The target is ribosomal silencing factor RsfS from Tissierellia.

Target sequence: MEKVELTGKLKIIDQSAEAKGGADIQVLDIRQMTSIADYFVIVSGNSTPQLNAIAEEIEDNMAEAGYETYHHEGNGMSRWIVLDYGDIIVHIFHREMREFYNLERLWTQDFKEETE

Starting nanobody, numbered sequentially along the chain: EVQLVESGGGVVQPGGSLRLSCAASGFTSNINFMYWYRQAAGIERELIASIGPDGNAYYVDSVKGRFTISRDNSENTMYLQMNSLRAEDTGLYYCARLDFVLSLETGESGYWGQGTLVTVSS

Folding the sequences together gives this model.
């Protein structure tokens, strides 16, 4: 399994989330599952203000680097924020919401789903 | 099964208008982004517009002011109104969809239609 190296946009997103206390940061290579985007970045936070702060820091630093946010969906009150950069989709979850959705199922080689 | 089906392509004069439709069926998630991409001959597929679940739209500079993306969630259909068409708008137009929640059965979150051809010529 090749290691995903954090360069360019991914590095900015990772450092920005970390700067605002984002936890359990994962970069998922989704190129085998779709051609619409290349990566999901998944970040956890513990409170509405923290989720908003993580999103704002990412947007600010990406904009400073010349990368436009195509969409910003959700907010800290909805406990799930999505930032769309085209090739990278950032998911910022309240920790409890992240556990509920179990996005790690993207790595389905160890997770065999039963029908319904 | 999930499906995206584009329609509305055709031949039109420069300065003319077309309205593309993308009908989505079989999807169970209601939280998604939908997209229009365009592919001209010999060029990589390019994003031209996208729309979020709340109806917020994004456009690339080359189509701003000429194209309008919209969605009708009650009909599960996305549209692209294309006005003031130019020869460089010629290409195969694809509908695409990215769900925020992956399919538990397939692990997929992104889907493509088959495309509808738009030709702008006099």

All structures and effects on binding here are computed predictions, presumably reasonable but not measured.

## Variant 1: I51L/A96T

In the starting binder, I51 in CDR2 grazed target H71, and A96 in CDR3 rested against target I36. The I51L/A96T variant gave a loss of predicted affinity. It could not be placed reliably on the target, so its contacts were unknown. Branched threonine may have crowded I36, but neither mutation was tested alone.

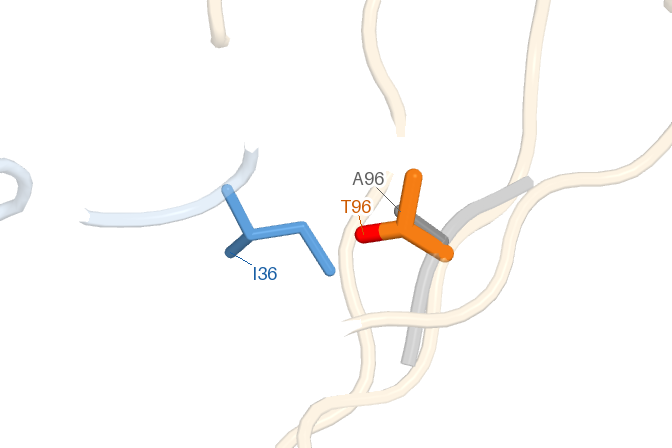
A96T near target I36, overlaid on the earlier pose, with the old side chain gray, the new one orange and target residues blue. The close-ups each come from a single predicted structure, whose polar contacts are dashed; the discussion ignores those that don't recur across predictions.

## Variant 2: Y58L

Y58L replaced a CDR2 tyrosine that lay against target E68 and Y70. In predicted binding, this made the binder inferior to the best design so far, still the starting sequence. No dependable pose emerged. Leucine is hydrophobic but lacks tyrosine's flat ring and hydroxyl, either of which may matter here.

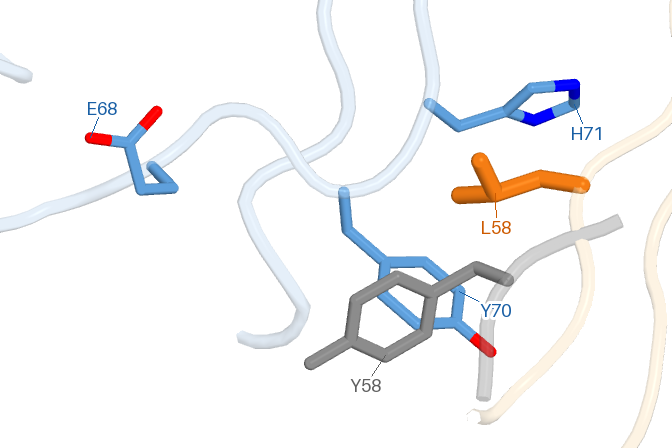
Y58L beside target E68, Y70 and H71.

## Variant 3: Y58H/L98G

Y58H/L98G changed the same tyrosine together with CDR3 L98, which touched target I36 and I89. The pair made for a worse predicted binder, with an uncertain pose. Glycine removes a hydrophobic side chain and loosens the backbone, a plausible cost that could not be separated from that of Y58H.

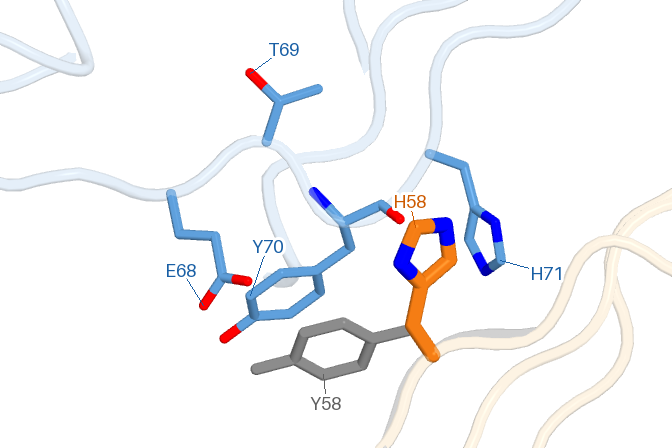
Y58H overlaid on the earlier pose, with target E68, T69, Y70 and H71.

## Variant 4: I51Q/L102I

I51Q/L102I altered binder I51, at the edge of target H71, and CDR3 L102, which leaned on L106 in a target helix. Together they weakened predicted affinity and left the binding geometry unresolved. Either the polar glutamine or isoleucine's different branching could have been responsible.

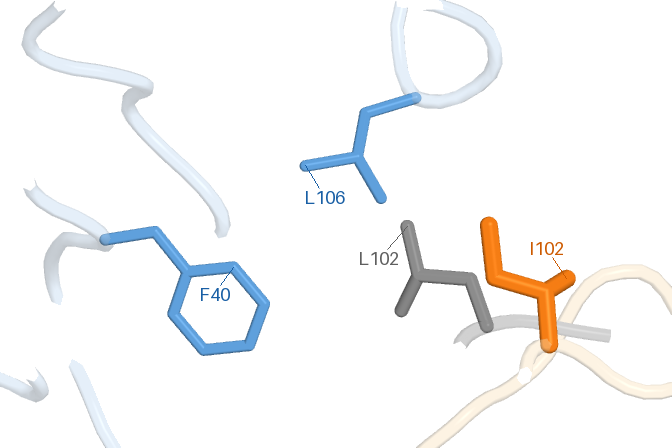
L102I overlaid on the earlier pose, near target F40 and L106.

## Variant 5: L102V

L102V changed only the leucine that met target L106. The result was a loss of predicted affinity, again without a trustworthy pose. Valine, like isoleucine, branches close to the backbone, so both results would fit a preference for leucine's shape.

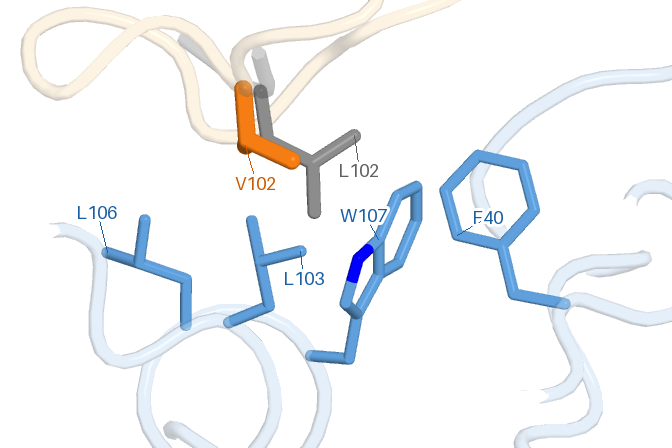
L102V with target F40, L103, L106 and W107.

## Variant 6: Y58N

Y58N put a small amide in place of the ring lying on target E68 and Y70. In modelled binding, it fell below the best design so far. Its contacts could not be established, but the similar outcomes for polar asparagine and nonpolar leucine suggested a need for tyrosine's broad side chain.

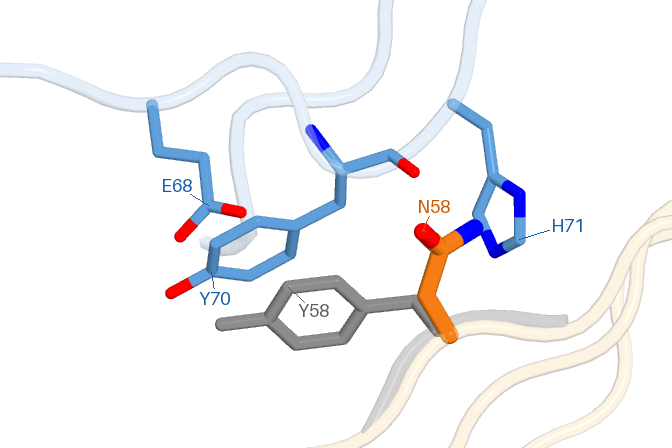
Y58N overlaid on the earlier pose, beside target E68, Y70 and H71.

## Variant 7: S50N

S50N enlarged a CDR2 serine that sat against target H71 and hydrogen-bonded to it. This made for a worse binder in the prediction, with no convincing placement. Asparagine can also form hydrogen bonds, but its extra length may not fit where serine's short hydroxyl already reached.

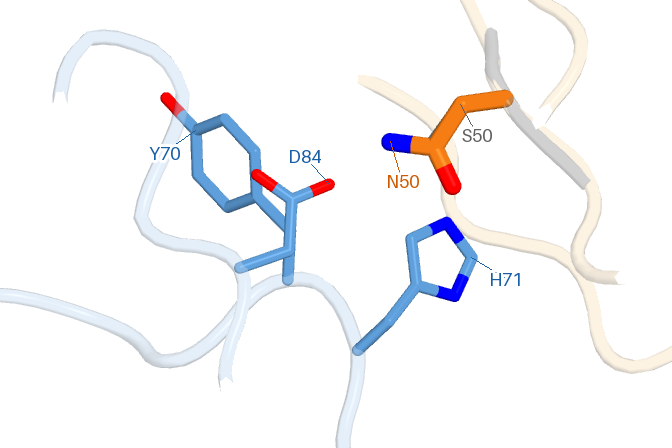
S50N overlaid on the earlier pose, among target Y70, H71 and D84.

## Variant 8: L104P

L104P introduced proline at a CDR3 position with no consistent target contact. It left predicted affinity about as it was and was not carried forward. Proline also found no lasting partner, although binder L102 gained a contact with target W107. In this design, position 104 probably had little to lose.

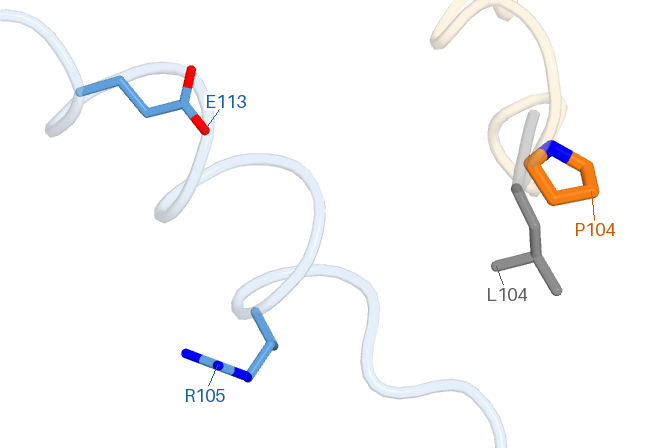
L104P with target R105 and E113.

## Variant 9: S109L

S109L replaced a CDR3 serine that only brushed target T34 and F40. It brought a large gain in predicted affinity and became the best design so far. Leucine settled against both residues, probably covering nonpolar surface that serine was too small and polar to use.

Elsewhere, binder G52 gained a backbone hydrogen bond to target H71, and binder D54 no longer sat close to the like-charged target E73. Binder A96 lost its contact with target I36, and binder W112 its hydrogen bond to target S35. A single mutation can thus shift contacts across an interface.

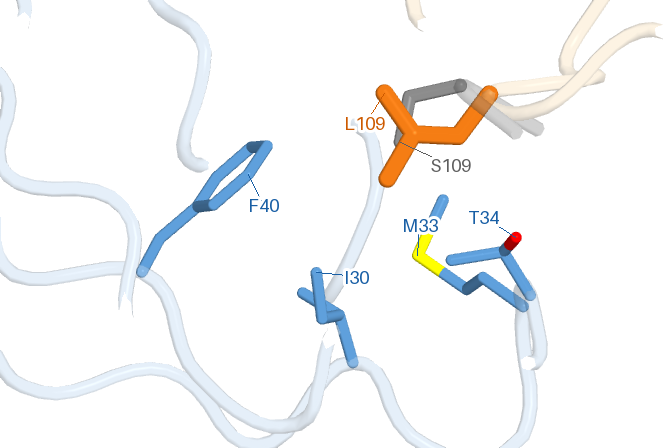
S109L among target I30, M33, T34 and F40.

## Variant 10: Y58H/L104P

Y58H/L104P was made on the S109L design. There, binder Y58 touched target E68 and Y70 and hydrogen-bonded to the latter, while binder L104 now lay against target Y101, L103 and L106. The variant was predicted to bind less well than the best design so far and was dropped.

H58 stayed against Y70 but hydrogen-bonded to E68 instead. P104 made no consistent contact, and binder F100 lost target F40 and I89. Proline, harmless earlier, may have become costly once leucine had contacts to lose, though Y58H could also explain the result.

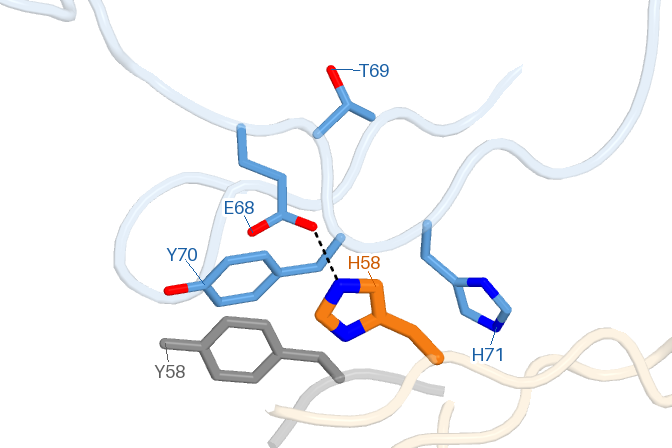
Y58H beside target E68, T69, Y70 and H71.

## Variant 11: I31L

I31L, also made on the S109L design, changed a CDR1 isoleucine that touched target W80. It made for a better predicted binder and was kept. Leucine held W80 and also reached E73 and V82 on the target's strands, while binder L104 picked up W80 too. Moving the branch outward apparently improved the fit, even though binder D54 was again near target E73.

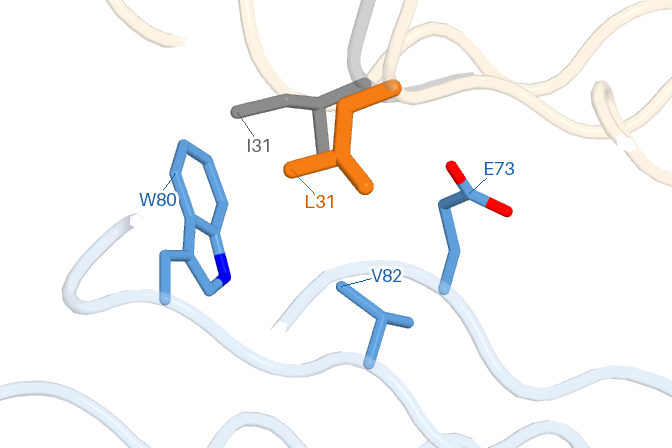
I31L with target E73, W80 and V82.

## Variant 12: A57Y

A57Y enlarged a CDR2 alanine that skimmed target H71. It weakened predicted affinity and was set aside. Despite its size, tyrosine made only glancing contact with target Y70 and H71. Binder Y58 lost its hydrogen bond to Y70, binder F33 lost target D84, and binder F100 traded target V82 for F93, L103 and L106. The bulk seemed to disturb the interface while adding little of its own.

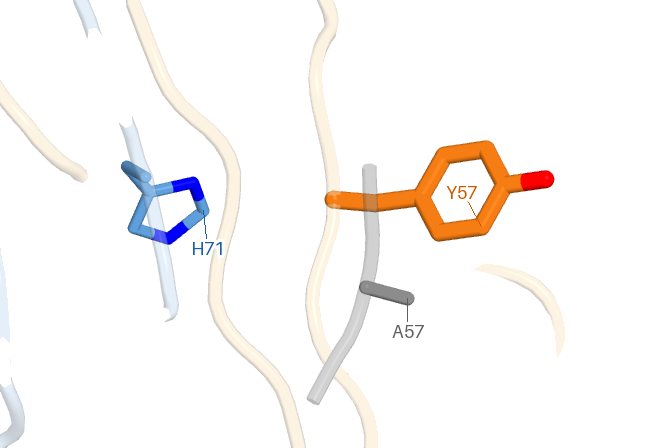
A57Y next to target H71.

## Variant 13: Y35F

Y35F removed the hydroxyl from a CDR1 tyrosine resting on target I36. The outcome was a large loss of predicted affinity, with no reliable pose. The I36 contact does not explain this, since phenylalanine keeps the ring. The hydroxyl may have supported a polar interaction or the binder's own shape.

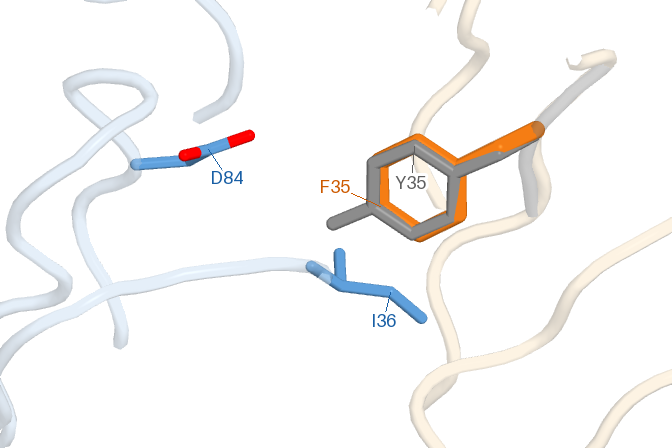
Y35F overlaid on the earlier pose, near target I36 and D84.

## Variant 14: L31I/Y58N

L31I/Y58N reverted the leucine touching target E73, W80 and V82 and replaced the tyrosine hydrogen-bonded to target Y70. The variant was predicted to be inferior to the best design so far, which still carried I31L/S109L. I31 scarcely reached those three partners, and N58 touched Y70 without the hydrogen bond. Given variants 6 and 11, both mutations probably contributed.

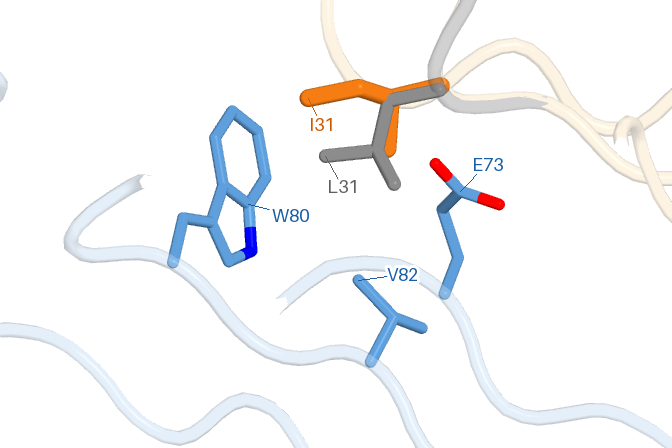
L31I with target E73, W80 and V82.

## Variant 15: Y35T

Y35T exchanged the tyrosine on target I36 for a short residue that also carries a hydroxyl. It made for a far worse predicted binder, whose placement was uncertain. Taken with Y35F, this suggested that neither a ring nor a hydroxyl suffices alone, and that the position needs tyrosine's combination of the two.

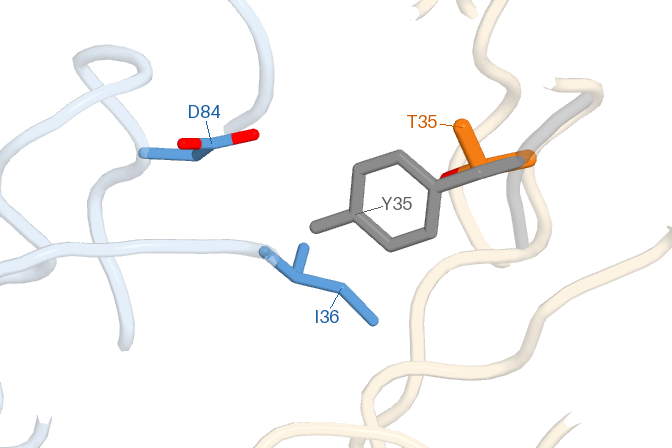
Y35T overlaid on the earlier pose, near target I36 and D84.

## Variant 16: D54S/N56S

D54S/N56S changed two CDR2 residues in the I31L/S109L design. D54 held its negative charge near target E73, and N56 made a backbone hydrogen bond to target H71. The pair improved predicted affinity and was kept.

S54 formed backbone and side-chain hydrogen bonds to E73, while S56 kept the backbone bond to H71 and added one through its side chain. Binder L98 gained target I89, although binder L31 lost target E73 and V82, and binder L104 lost target W80. Relief of charge repulsion and the new hydrogen bonds likely outweighed those losses, but neither serine can be credited separately.

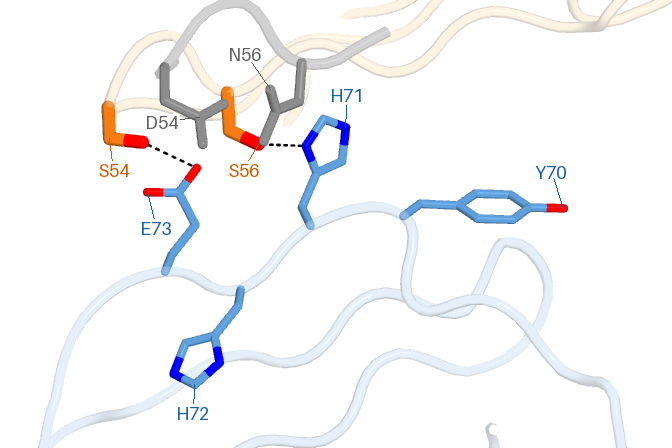
D54S/N56S along target Y70, H71, H72 and E73.

## What the predictions favor

The best design overall was variant 16, carrying I31L/D54S/N56S/S109L. It had a confidently modelled interface and was predicted to bind far better than the start.

Final sequence: EVQLVESGGGVVQPGGSLRLSCAASGFTSNLNFMYWYRQAAGIERELIASIGPSGSAYYVDSVKGRFTISRDNSENTMYLQMNSLRAEDTGLYYCARLDFVLSLETGELGYWGQGTLVTVSS

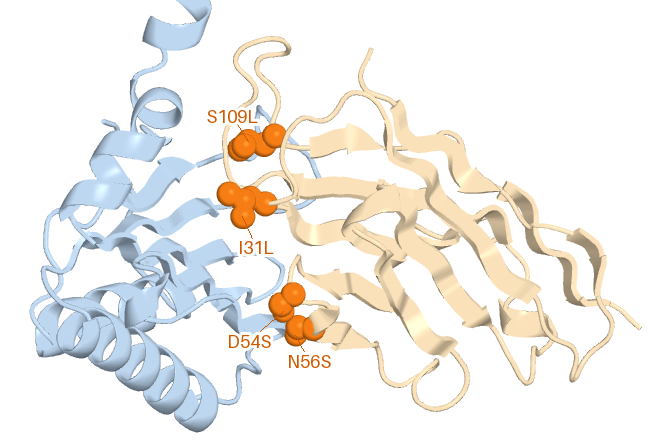
The whole final complex, with the target pale blue, the binder pale orange and side chains that differ from the start as orange spheres.

The predictions favor well-fitted hydrophobic side chains over the target's nonpolar surface. The largest gain came from leucine at binder position 109, which ended up against target I30 and F40. Also in CDR3, L98 met target T34, I36 and I89; F100 met target W80, V82 and H91; V101 met target Y101 and L103; and L102 met target M33 and L106. In CDR1, L31 covered target W80 and F33 spanned the target's strands, while Y35 joined framework W112 on target I36. Binder F33, F100, V101 and W112 were never varied, so their importance is inferred from contacts alone.

Around target H71 and E73, the predictions favor small, uncharged hydrogen-bonding residues, with serines at binder positions 50, 54 and 56, flanked by tyrosine at 58 against target E68 and Y70. They argue against replacing binder Y35 or Y58, adding bulk at 50 or 57, using side chains branched near the backbone at 31 or 102, and probably placing a negative charge beside target E73.